The target is the PhiH1 repressor-like protein from Halobacteria.

Target sequence: MRLSGDFMVICDERILEYLSENETGTPKQMEDSGLVRFSRSYITQRAKVLLNHGMLRHLGNGVYTLSEEGQQYLDGELDAATLEPKEE

Starting minibinder: SPNMSPEQKKLVVKLVEELLASAKKKGMSADEIFAGMDEVMAIMEKNGVPVEQLADLKANMKEDDAGASEVMAVLESLVDELEEEIEEAEN

Predicted starting complex, target first:
Amino acid sequence: MRLSGDFMVICDERILEYLSENETGTPKQMEDSGLVRFSRSYITQRAKVLLNHGMLRHLGNGVYTLSEEGQQYLDGELDAATLEPKEE
Amino acid sequence: SPNMSPEQKKLVVKLVEELLASAKKKGMSADEIFAGMDEVMAIMEKNGVPVEQLADLKANMKEDDAGASEVMAVLESLVDELEEEIEEAEN
């Protein structure tokens, strides 16, 4: 069972699931896949939120991958309510 | 990229696509791909093309200990972005 944080919305779940299946992805690739059914700009916004909570890593040029915490969340091994956003 | 002309972007696309093709064919490690990126940047410098974007991408990927597949994913994203920018400039 996933233990979501109050900051999380449904788009975040789709992003995390996409990256679990595909290892890496850009918001464009996520949108084009049909697996993350939100606008590219909204996916970008949510990816940044997930990054700031330590659930993603940004590899560069809009390419994201799961952090260890992001994978643990999907596996039901992490309570995302314990994650704090980065100050900077 | 706002710092490159369409012609400069075309050069970068060509060089990075050649590196990607070689990386796939030879099964290059991340370190081998990074060495290839250094060669791309050297050619870019000889042609007066700004290298900061590629240098920053390389530095970030090394800091993140990116594997070969991850490095290739970032380079593919760069090619896709540059190709869109070229198309927009020519239309």
């Amino acid at each position: 069972m996933r233990l979501s944080g109050d900051f999380m919305v449904i788009c975040d779940e789709r992003i995390l699931e996409y990256l679990s299946e595909n290892e890496t992805g850009t918001p464009k690739q996520m949108e084009d896949s049909g697996l993350v059914r939100f606008s590219r700009s909204y996916i970008t916004q949510r990816a940044k939120v997930l990054l700031n909570h330590g659930m993603l890593r940004h590899l560069g040029n809009g390419v994201y991958t799961l952090s260890e915490e992001g994978q643990q969340y999907l596996d039901g091994e992490l309570d995302a309510a314990t994650l704090e956003p980065k100050e900077e | 990229s706002p710092n490159m002309s369409p012609e400069q972007k075309k050069l970068v696309v060509k060089l990075v696509e050649e590196l990607l093709a070689s990386a796939k064919k030879k099964g290059m490690s991340a370190d081998e791909i990074f060495a290839g990126m250094d060669e791309v940047m050297a050619i870019m410098e000889k042609n007066g093309v700004p290298v900061e974007q590629l240098a920053d991408l390389k530095a970030n990927m090394k800091e993140d200990d990116a594997g070969a597949s991850e490095v290739m994913a970032v380079l593919e994203s760069l090619v896709d972005e540059l190709e869109e920018e070229i198309e927009e400039a020519e239309n």

Every binding outcome here was computed from predicted structures, and nothing was measured.

Compared with the starting design, M61Y/E81S was computed to be strongly negative for binding. Binder Met61, on helix 3, had only grazed target Leu59, while Glu81, on helix 4, had hydrogen-bonded to target Asn61. The variant could not be placed reliably on the target. Serine may have been too short to reach Asn61, or tyrosine too bulky for its spot, but the two effects could not be separated. The starting design remained the current lead.

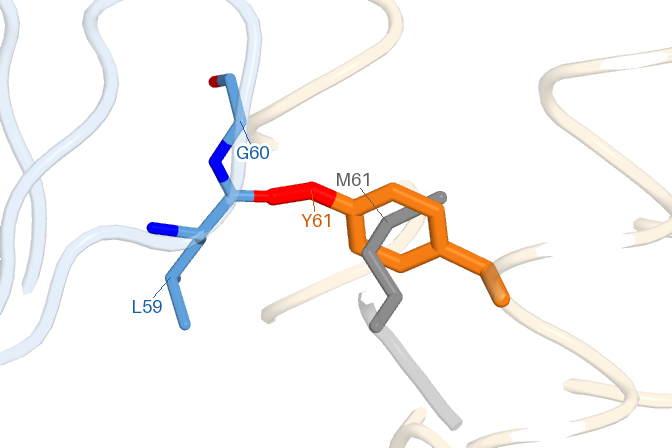
Binder edit M61Y beside target Leu59 and Gly60, with the old side chain in gray, the new one in orange and target residues in blue. In every panel, a dashed line is a polar contact in that particular model; a bond that most other predictions lack is treated as absent in the text.

Next, N60D versus the current lead: the variant was predicted to bind more weakly and was dropped. Binder Asn60, on helix 3, had hydrogen-bonded to the backbone of Leu59 in a target strand, and with aspartate the binding mode became uncertain. Asparagine can donate a hydrogen bond to a backbone carbonyl and aspartate normally cannot, which may explain the loss.

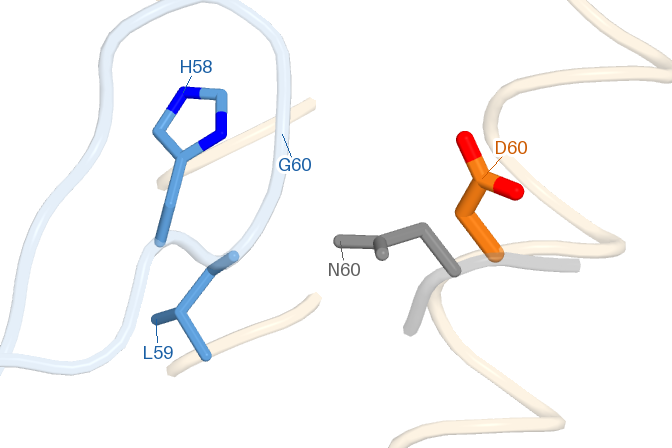
Binder edit N60D with target His58, Leu59 and Gly60.

There was reason to expect that S77A/L78F would make binding much weaker, so it was not kept. On binder helix 4, Ser77 had hydrogen-bonded to both the backbone and the side chain of target Asn61, which Leu78 only brushed. No dependable complex emerged for the variant. Removing the serine hydroxyl was a plausible cost, although the larger phenylalanine could also have interfered.

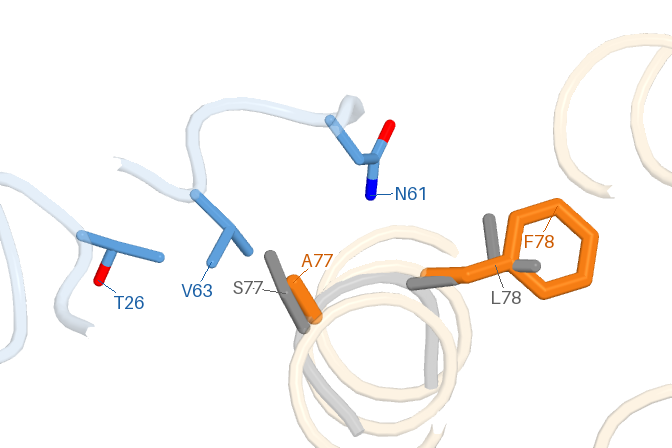
Binder edits S77A/L78F with target Thr26, Asn61 and Val63.

All told, the A73H/L78Q variant was modelled as binding far more weakly, and the current lead stood. Binder Ala73, on helix 4, had rested against Thr24 in a target loop, with Leu78 at the edge of target Asn61. The variant's placement was unresolved. Histidine may not have fitted where a methyl group sat, and glutamine may have disturbed hydrophobic packing around position 78.

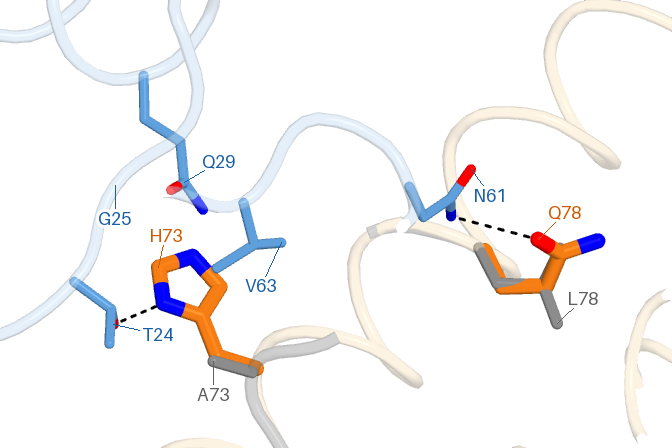
Binder edits A73H/L78Q with target Thr24, Gly25, Gln29, Asn61 and Val63.

Let's talk about L57Y/N60R. It hurt predicted binding badly and was set aside. On binder helix 3, Leu57 had lain against target Gly60 and Asn61, while Asn60 held the backbone of target Leu59. Both replacements were larger, and the variant had no trustworthy bound arrangement. Crowding against the target backbone seemed a reasonable explanation, though either edit could have been responsible.

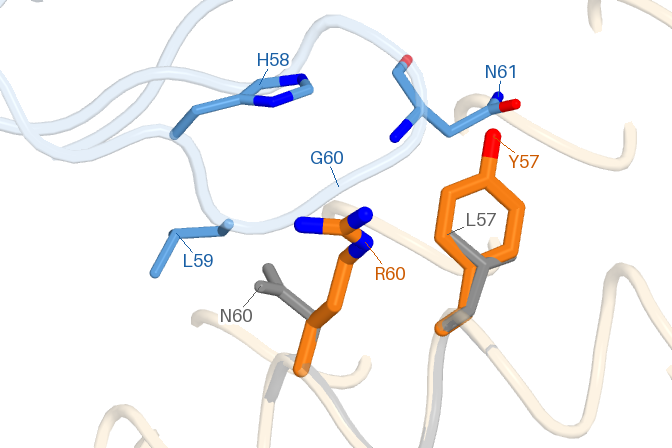
Binder edits L57Y/N60R overlaid on the earlier design's pose, with target His58, Leu59, Gly60 and Asn61.

Predicted affinity following D80E turned out lower, leaving the starting design as the current lead. Binder Asp80, on helix 4, had made no consistent contact with the target, and the glutamate variant could not be positioned with confidence. The edit kept the charge and added just a methylene group. The contacts did not explain the drop.

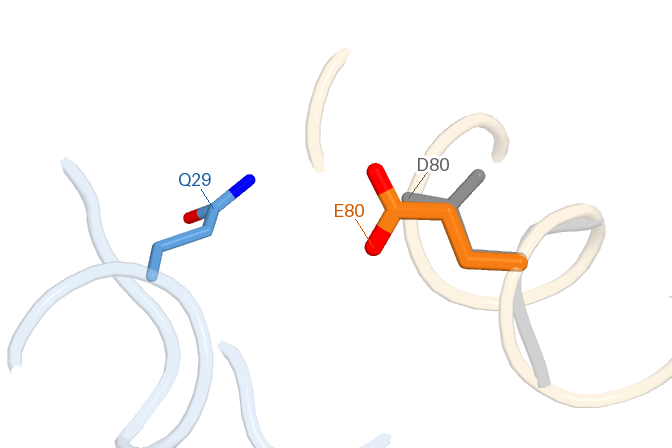
Binder edit D80E overlaid on the earlier design's pose, with target Gln29.

Computed against the current lead, G67T/D80E was strongly positive for binding. Binder position 67, in the loop between helices 3 and 4, had no lasting target contact as either glycine or threonine, and Glu80 only skimmed target Gln29. Since D80E alone had fared worse, the comparison pointed to G67T, either by itself or in cooperation with Glu80. Threonine allows fewer backbone conformations than glycine, so it may have steadied the loop and the helices on either side. Both edits were carried forward in the new current lead.

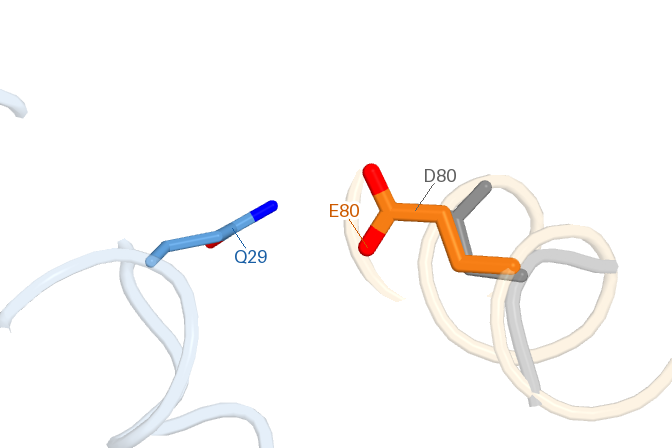
Binder edit D80E, from the G67T/D80E variant, with target Gln29.

So, V74N versus the current lead: the variant was predicted to bind far more weakly and went no further. Binder Val74, on helix 4, had nestled against Leu59 and Val63, both hydrophobic residues on the target's strands. With asparagine there was no convincing complex. A polar amide probably suited this patch poorly, because burying it costs hydrogen bonds to water that nonpolar side chains cannot replace.

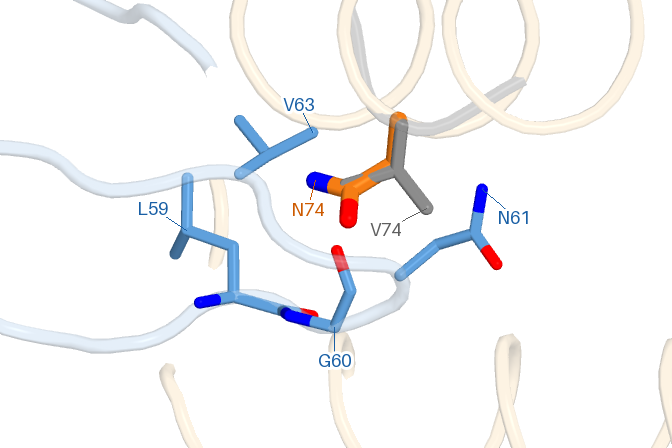
Binder edit V74N overlaid on the earlier design's pose, with target Leu59, Gly60, Asn61 and Val63.

L57M/E81R was expected to make binding much weaker, and neither edit was retained. Binder Leu57 had covered target Gly60 and Asn61, whereas methionine met only Asn61. Binder Arg81 leaned on Asn61 and bonded to its backbone, replacing the bond that Glu81 had made to its side chain. Nearby, binder Ser77 lost part of its own hydrogen bonding to Asn61. Together the edits seemed to have upset the polar network around this target loop.

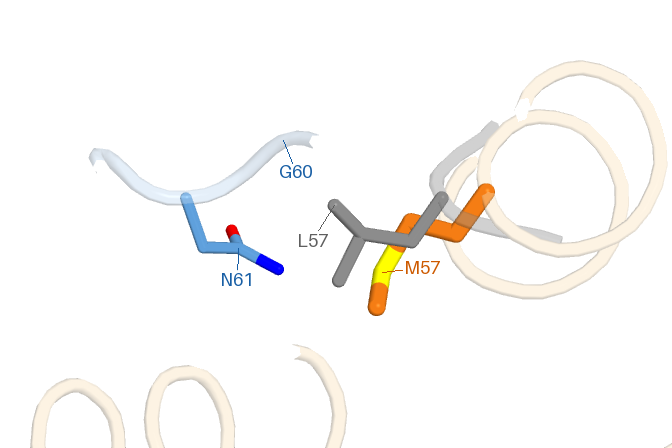
Binder edit L57M with target Gly60 and Asn61.

Overall, the D65N/E70M variant was modelled as binding more strongly, and it became the current lead. In the previous lead, Glu70 on binder helix 4 had formed a salt bridge with target Arg57 and sat against Leu59. Methionine gave up the salt bridge but lay across target Glu23, Thr24, Leu59 and Thr65. Binder Ser69 also gained a hydrogen bond to target Glu23, while binder Leu57 lost its contact with Asn61.

A flexible nonpolar side chain may have been worth more here than the ion pair. Binder loop position 65 had no persistent target contact before or after, but its edit also removed a negative charge, so the gain could not be assigned to methionine alone.

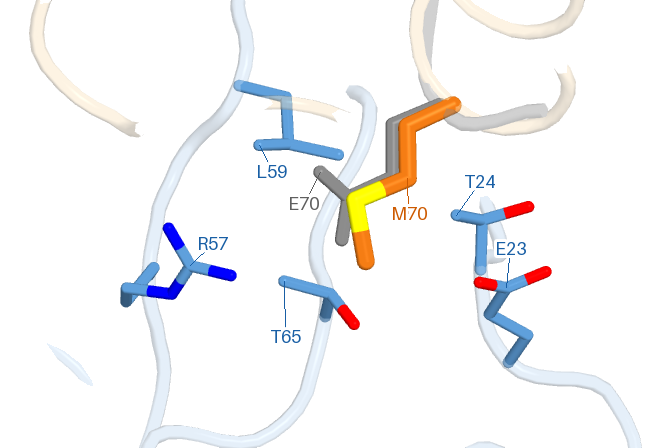
Binder edit E70M with target Glu23, Thr24, Arg57, Leu59 and Thr65.

Consider D64Q. It helped predicted binding and was added to the current lead. Binder Asp64, at the end of helix 3, had hydrogen-bonded to target Arg57 only through its own backbone. Glutamine kept that bond, and its side chain also lay along Arg57, hydrogen-bonded to it and bonded to the backbone of target His58. An acid might look like the natural partner for arginine, but the longer reach of glutamine, with an amide that both donates and accepts, apparently suited this strand better.

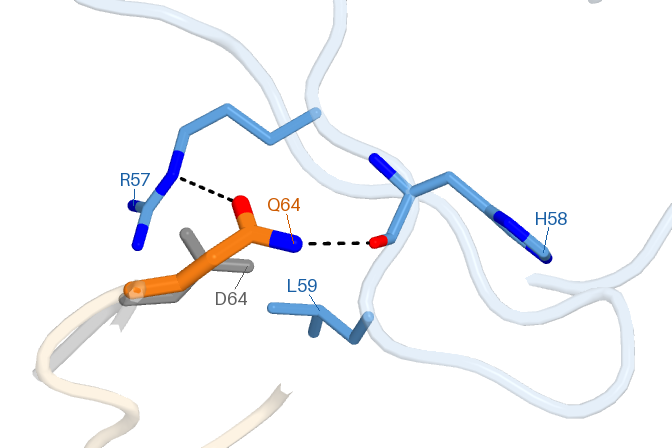
Binder edit D64Q with target Arg57, His58 and Leu59.

Computed affinity following E45K/Q64D came out lower, so the current lead was unchanged. Binder position 45, on helix 2, did not consistently engage the target with either charge. Restoring Asp64 left that position with only its backbone bond to target Arg57, and binder Asn60 lost a bond it had been making to the backbone of target His58. Because this undid the preceding edit, Q64D was the likely cause, though a contribution from E45K was not excluded.

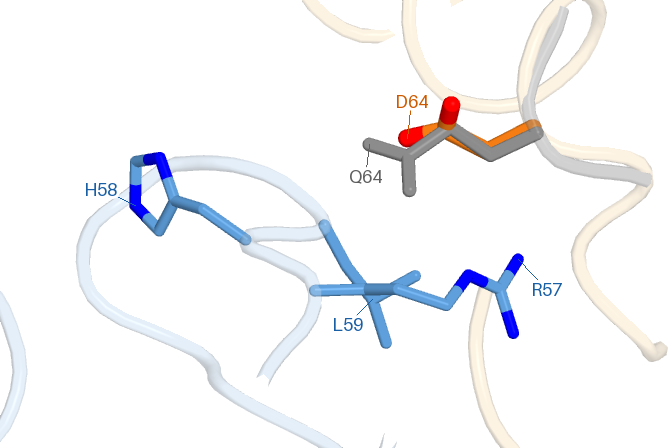
Binder edit Q64D with target Arg57, His58 and Leu59.

Set against the current lead, M70K/A73E was computed to be sharply negative for binding and was discarded. Binder Met70 had been in contact with target Glu23, Leu59 and Thr65, and Ala73 with target Thr24. The variant yielded no reliable binding geometry. Both edits put charges where nonpolar side chains had fitted, and any attraction between lysine and target Glu23 was presumably too little to compensate.

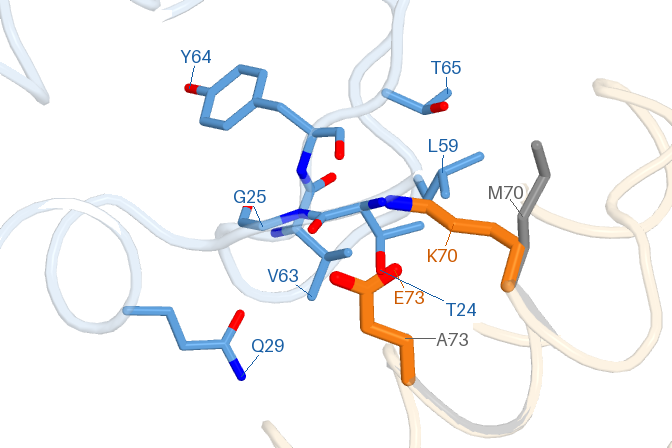
Binder edits M70K/A73E overlaid on the earlier design's pose, with target residues including Thr24, Leu59, Val63 and Thr65.

As for S69D/S77A versus the current lead, the variant was predicted to bind more weakly and was not adopted. Ser69 on binder helix 4 had hydrogen-bonded to target Glu23, and aspartate instead put a negative charge beside that carboxylate. Binder Ala77 lost the serine's hydrogen bonds to target Asn61, making only glancing contact with Thr26, Asn61 and Val63.

The packing shifted too: binder Leu57 and Leu78 settled against target Asn61 and binder Val74 against target Gly60, while binder Ala73 came away from Thr24. Charge repulsion and lost hydrogen bonds could each have outweighed the new contacts.

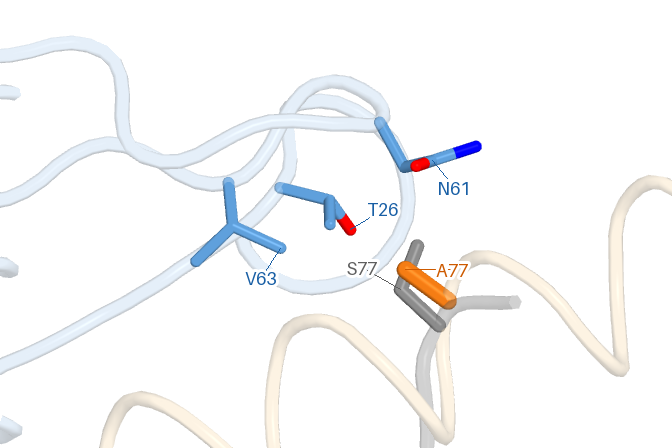
Binder edit S77A with target Thr26, Asn61 and Val63.

There was reason to expect that E81Q would leave binding about the same. Binder Gln81 hydrogen-bonded to target Asn61 as glutamate had, although elsewhere binder Gln64 no longer lay against target Arg57. This suggested that reach and hydrogen bonding mattered more than charge at position 81. The current lead kept Glu81.

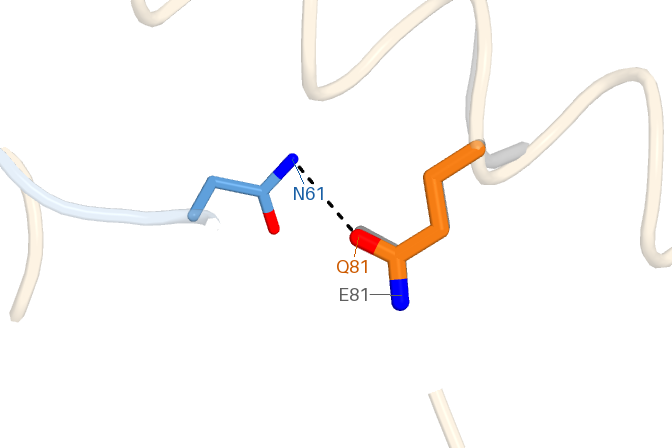
Binder edit E81Q with target Asn61.

On balance, the N60D/Q64D variant was modelled as binding far more weakly, and it did not replace the current lead. Binder Asn60 had bonded to the backbones of target His58 and Leu59, whereas aspartate found no regular partner. Binder Asp64 retained only the backbone bond to target Arg57. Binder Met70 also lost touch with target Glu23, while Val74 gained contact with target Gly60. The result agreed with the single-edit comparisons at both positions, suggesting that this stretch of target backbone preferred amides to carboxylates.

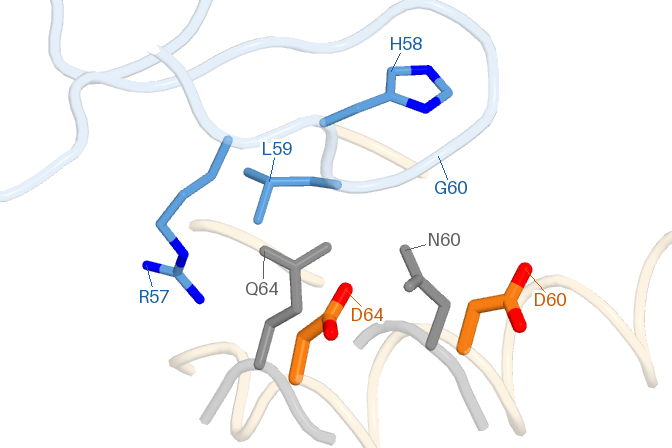
Binder edits N60D/Q64D with target Arg57, His58, Leu59 and Gly60.

The best design overall carried D64Q/D65N/G67T/E70M/D80E. Its interface was modelled with confidence, and it was predicted to bind far better than the start.

Final sequence: SPNMSPEQKKLVVKLVEELLASAKKKGMSADEIFAGMDEVMAIMEKNGVPVEQLADLKANMKEQNATASMVMAVLESLVEELEEEIEEAEN

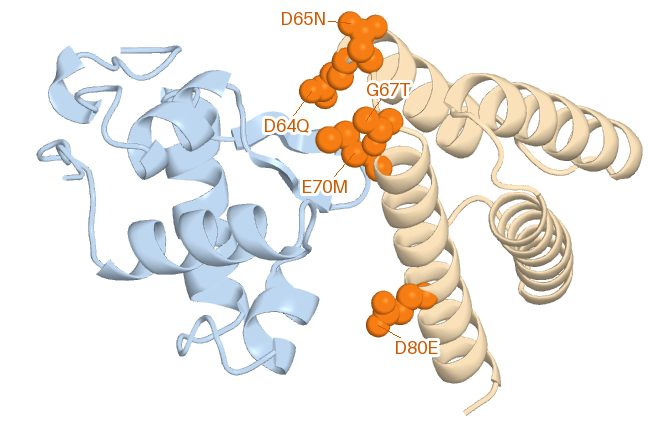
The whole final complex, with the target in pale blue, the binder in pale orange and the side chains that differ from the start as orange spheres.

For this target, the predictions favored neutral amides on binder helix 3, with Asn60 and Gln64 hydrogen-bonding along target Arg57, His58 and Leu59. Beside them they favored nonpolar packing: binder Met70 and Val74 over the patch formed by target Leu59, Val63 and Thr65, binder Leu57 against target Gly60, and a small Ala73 against target Thr24.

The target's loops were best met by polar groups, with binder Ser69 at target Glu23, and binder Ser77 plus either glutamate or glutamine at position 81 around target Asn61. Binder Glu80 formed a salt bridge with target Lys28 in the final model, but it had come out ahead only alongside Thr67 in the binder's loop.

The clearest things to avoid, according to the predictions, were aspartate at binder positions 60 and 64 and a polar residue such as asparagine at 74. Paired edits gave less certain warnings against bulky residues at 57, 60 and 73, charges at 70 and 73, an acid at 69, losing the hydroxyl at 77, and serine or arginine at 81.